Researcher: A phenylalanine, beside an isoleucine on one helix, stands out at this site on nicotinate-nucleotide/dimethylbenzimidazole phosphoribosyltransferase from Hyphomicrobiales. The binder is a 67-residue minibinder.

Target: MKKHLALAAVVLLAATGAQAQQSQQKIAVKNRDMIVAITSEQLEDKIVGKPEIFQRRNIAYAIGMTRSLHRACTILSAEDSARLERLERAYRTRKASNEIDAAMQAMVLGELDNGASDTAALLGRYDCAALERAKLTGPLLAFWNKYLPRLAG

Starting binder: MKKKLQKIFAQIKAANTIEEWKALKKELEDILKYDKDLTKKDKVIIYFLIWLSEQKIEQKKEELAAQ

Modeller: All structures and binding outcomes here are computed, not measured. That phenylalanine is the target's F54, and the site also includes helical residues from E99 to M107. The binder faces it with helices 1 and 3.

Researcher: What does K2F do in the binder's helix 1?

Modeller: It is predicted to improve binding and becomes the baseline. The lysine has no stable partner, whereas the ring lies against the target's N98 and I100, probably burying more nonpolar surface. The binder moves, bringing its V44 against the target's M104.

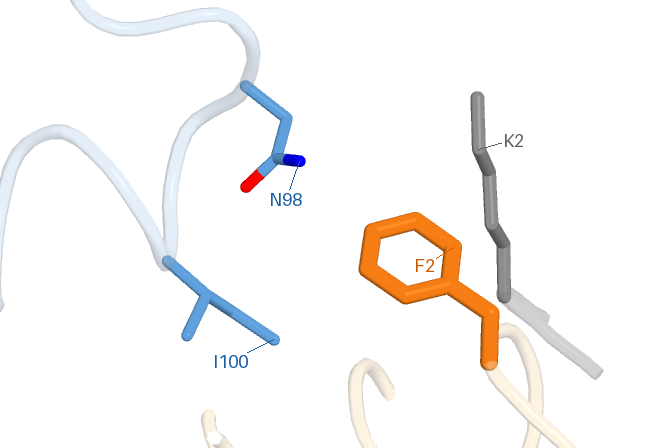
K2F near the target's N98 and I100, with the old side chain gray, the new one orange and target residues blue. Throughout, dashed lines are the polar contacts of just the one model drawn; the text follows the consensus of the predictions, so the two can differ.

Researcher: And W51L, in helix 3?

Modeller: Predicted binding is greatly reduced, so W51 stays. The tryptophan rests on the target's F54 and M107. This variant has no reliable placement, so contacts cannot explain the loss.

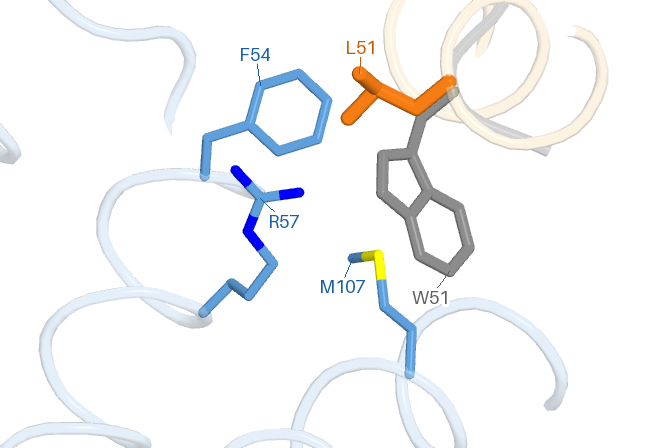
W51L laid onto the earlier design's pose, with the target's F54, R57 and M107.

Researcher: What about L28A/V44N?

Modeller: The pair comes out far ahead in the prediction and is the new baseline. Position 28, in helix 2, has no lasting target contact either way. In helix 3, valine touches the target's I53 and M104, while asparagine keeps I53 and hydrogen-bonds to the backbone of the target's E52 and I53. Those bonds plausibly help, though neither swap is isolated.

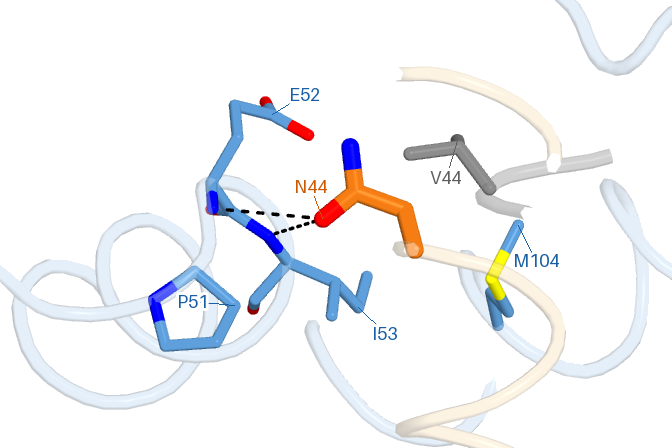
V44N with the target's P51, E52, I53 and M104.

Researcher: How does E62A fare, late in helix 3?

Modeller: Predicted binding is essentially unchanged, and the baseline stands. Neither side chain engages the target consistently, although the binder moves and its N44 leans on the target's E52.

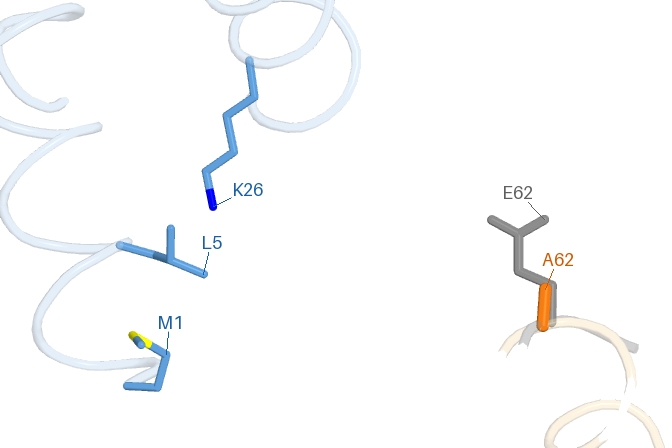
E62A with the target's M1, L5 and K26.

Researcher: And F9E/E62S?

Modeller: This variant underperforms badly in silico. The binder's F9, in helix 1, covers the target's E99, I100 and A103. Glutamate retains only I100 and puts a negative charge near E99. Position 62 stays off the interface, so lost packing and repulsion at 9 are the likelier causes.

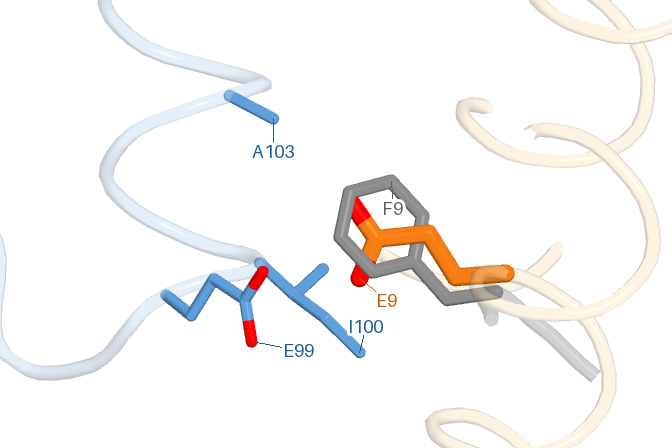
F9E with the target's E99, I100 and A103.

Researcher: What happens with N44G?

Modeller: The swap is predicted to impair binding. Glycine only grazes the target's I53 and M104, and the hydrogen bonds to the target's backbone disappear. That suggests the asparagine side chain contributes, though glycine may also loosen the helix.

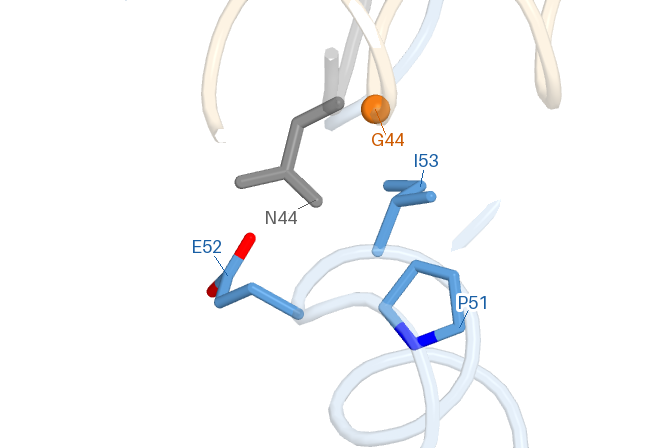
N44G with the target's P51, E52 and I53.

Researcher: And F9E/N44F together?

Modeller: They come out far behind in the prediction, with no dependable binding geometry. The variant gives up both the ring over the target's I100 and the amide that bonds to its backbone, but the blame cannot be divided.

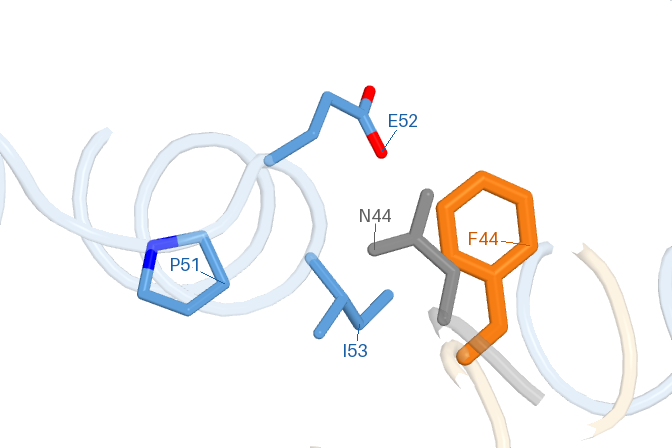
N44F with the target's P51, E52 and I53.

Researcher: What does Q6W/Y47A do?

Modeller: Predicted binding falls sharply. In helix 1, Q6 only brushes the target's I100, while tryptophan rests against it and hydrogen-bonds to E99. In helix 3, alanine still touches the target's P51 and F54, as Y47 does. The contacts alone don't explain the drop. Alanine probably covers much less surface, but tryptophan could also be responsible.

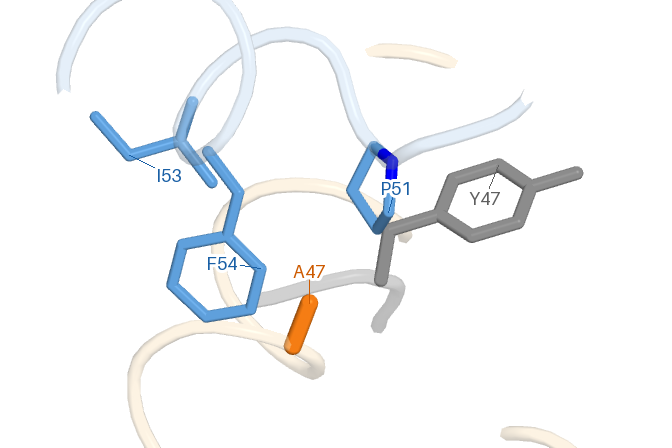
Y47A with the target's P51, I53 and F54.

Researcher: How about N44L?

Modeller: It underperforms by a wide margin in silico. Leucine touches the target's E52, I53 and M104, and the binder's K41 gains a salt bridge to the target's D101. But leucine's side chain cannot hydrogen-bond to the backbone, and the new contacts apparently don't compensate.

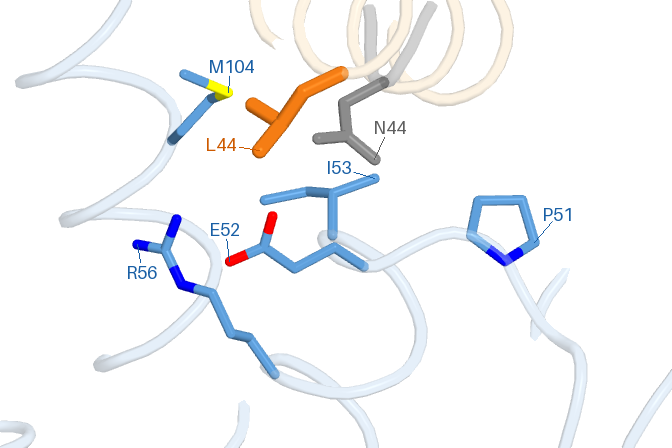
N44L with the target's P51, E52, I53, R56 and M104.

Researcher: And F9S/F48W?

Modeller: Predicted binding is reduced. In helix 3, tryptophan meets the same target residues as F48: I100, A103, M104 and M107. Serine at 9 hardly reaches I100, and the salt bridge from the binder's K13 to the target's E99 is lost. A weakened helix 1 contact may be the cause, though the bulkier tryptophan could contribute.

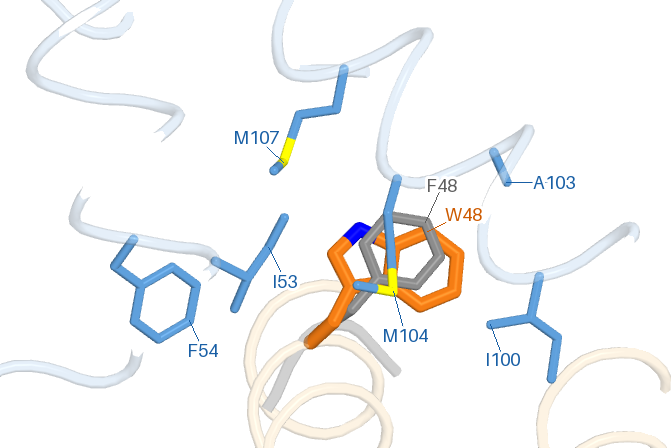
F48W with the target's I53, F54, I100, A103, M104 and M107.

Researcher: What about F48N/E58S?

Modeller: The pair is predicted to impair binding severely. Asparagine touches only the target's I53 and M104, abandoning most of the hydrophobic patch under F48. The binder resettles, its F2 leaving the target's I100 and its W51 leaving F54 for other neighbours. Position 58, further along helix 3, has no regular partner either way, so the lost ring is the likelier cause.

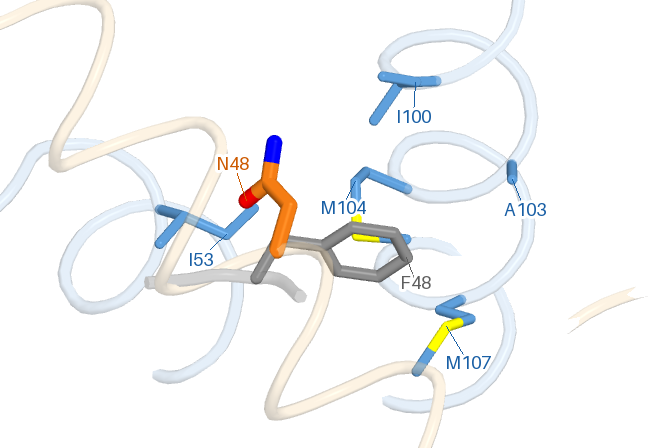
F48N with the target's I53, I100, A103, M104 and M107.

Researcher: And N44E?

Modeller: It comes out about level in the prediction, so N44 stays. Glutamate keeps the hydrogen bonds to the backbone of the target's E52 and I53 and touches P51, while the binder's K41 pairs with the target's D101. Both side chains accept hydrogen bonds, which may be what this spot needs.

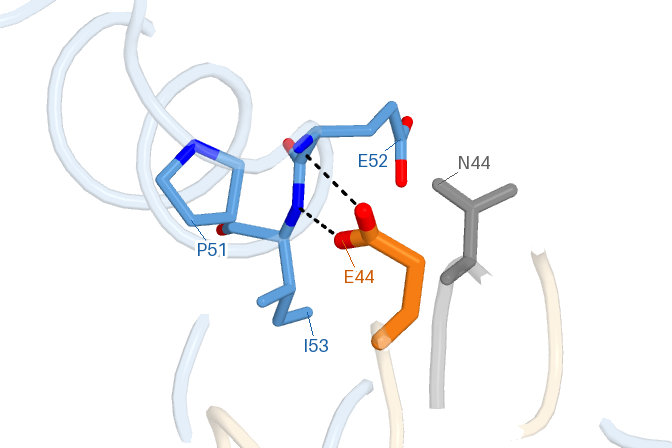
N44E with the target's P51, E52 and I53.

Researcher: What does N44L/Q59R give?

Modeller: This variant comes out behind in the prediction. Leucine again trades the backbone bonds for nonpolar contact with the target's E52, I53 and M104. In helix 3, Q59 skims the target's L5, and arginine finds no stable partner. The contacts don't explain why the loss is milder than with N44L alone.

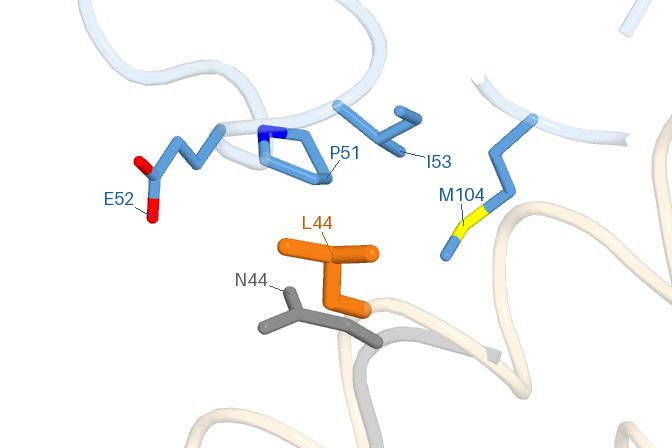
N44L with the target's P51, E52, I53 and M104.

Researcher: How does I45V fare, in helix 3?

Modeller: It performs much like the baseline in silico and is not kept. Both branched side chains reach the target's I100, so the extra carbon seems dispensable.

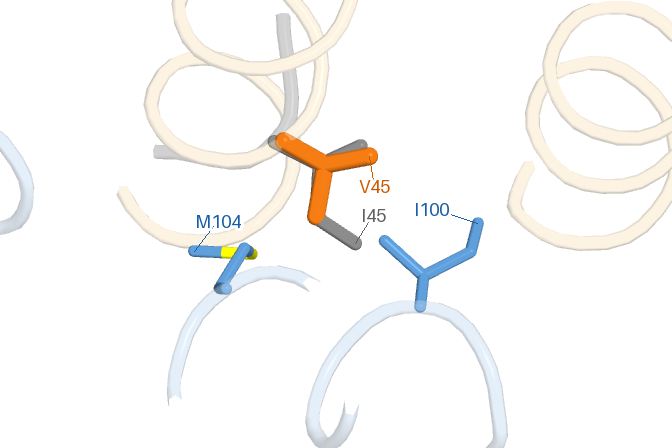
I45V with the target's I100 and M104.

Researcher: And W51L on the present baseline?

Modeller: Here it outperforms in silico and becomes the baseline. Leucine keeps tryptophan's contacts with the target's F54 and M107 and adds I53 and R57. As the binder moves, its L52 reaches M107 and its N44 gains a hydrogen bond to the target's E52. The earlier baseline lacked L28A/V44N, so that pair seems to let leucine fit, perhaps by anchoring helix 3.

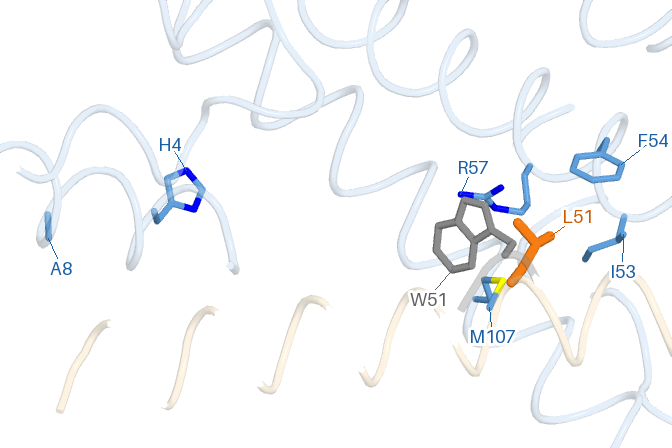
W51L with the target's H4, A8, I53, F54, R57 and M107.

Researcher: What about F9H/E62L?

Modeller: Predicted binding is about unchanged, so the baseline holds. Histidine keeps the target's I100 but loses E99 and A103, and position 62 remains uninvolved. A ring at 9 may be enough, even with fewer partners.

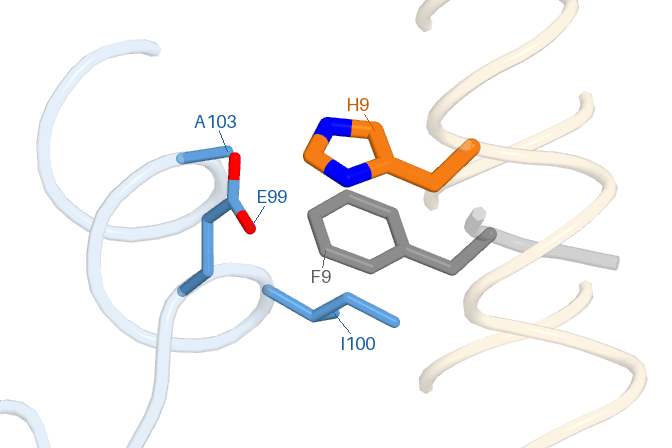
F9H with the target's E99, I100 and A103.

Researcher: Which design is best overall?

Modeller: The one carrying K2F/L28A/V44N/W51L, which comes out far ahead of the start in the prediction, with a confidently modelled interface.

Final binder: MFKKLQKIFAQIKAANTIEEWKALKKEAEDILKYDKDLTKKDKNIIYFLILLSEQKIEQKKEELAAQ

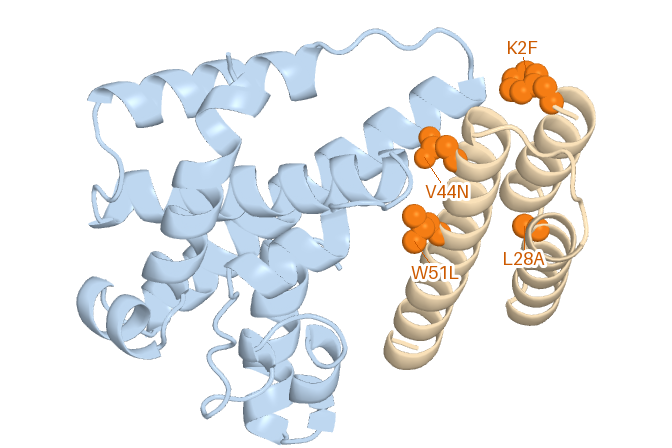
The whole final complex, with the target pale blue, the binder pale orange and side chains that differ from the start as orange spheres.

Researcher: So what does this target want from a binder?

Modeller: The predictions favor hydrophobic cover for the target's I100, A103, M104 and M107, centred on the binder's F48. Around it sit rings at 2 and 9 and isoleucine or valine at 45, while the binder's K13 pairs with the target's E99. By the target's P51 and F54, they favor keeping the binder's Y47, with leucine at 51 only once L28A/V44N is present. Binder position 44 does best with asparagine or glutamate bonding to the backbone of the target's E52 and I53.

They disfavor glycine or leucine at 44. Variants with glutamate or serine at 9, alanine at 47 or asparagine at 48 also fare poorly, though each carries a second swap.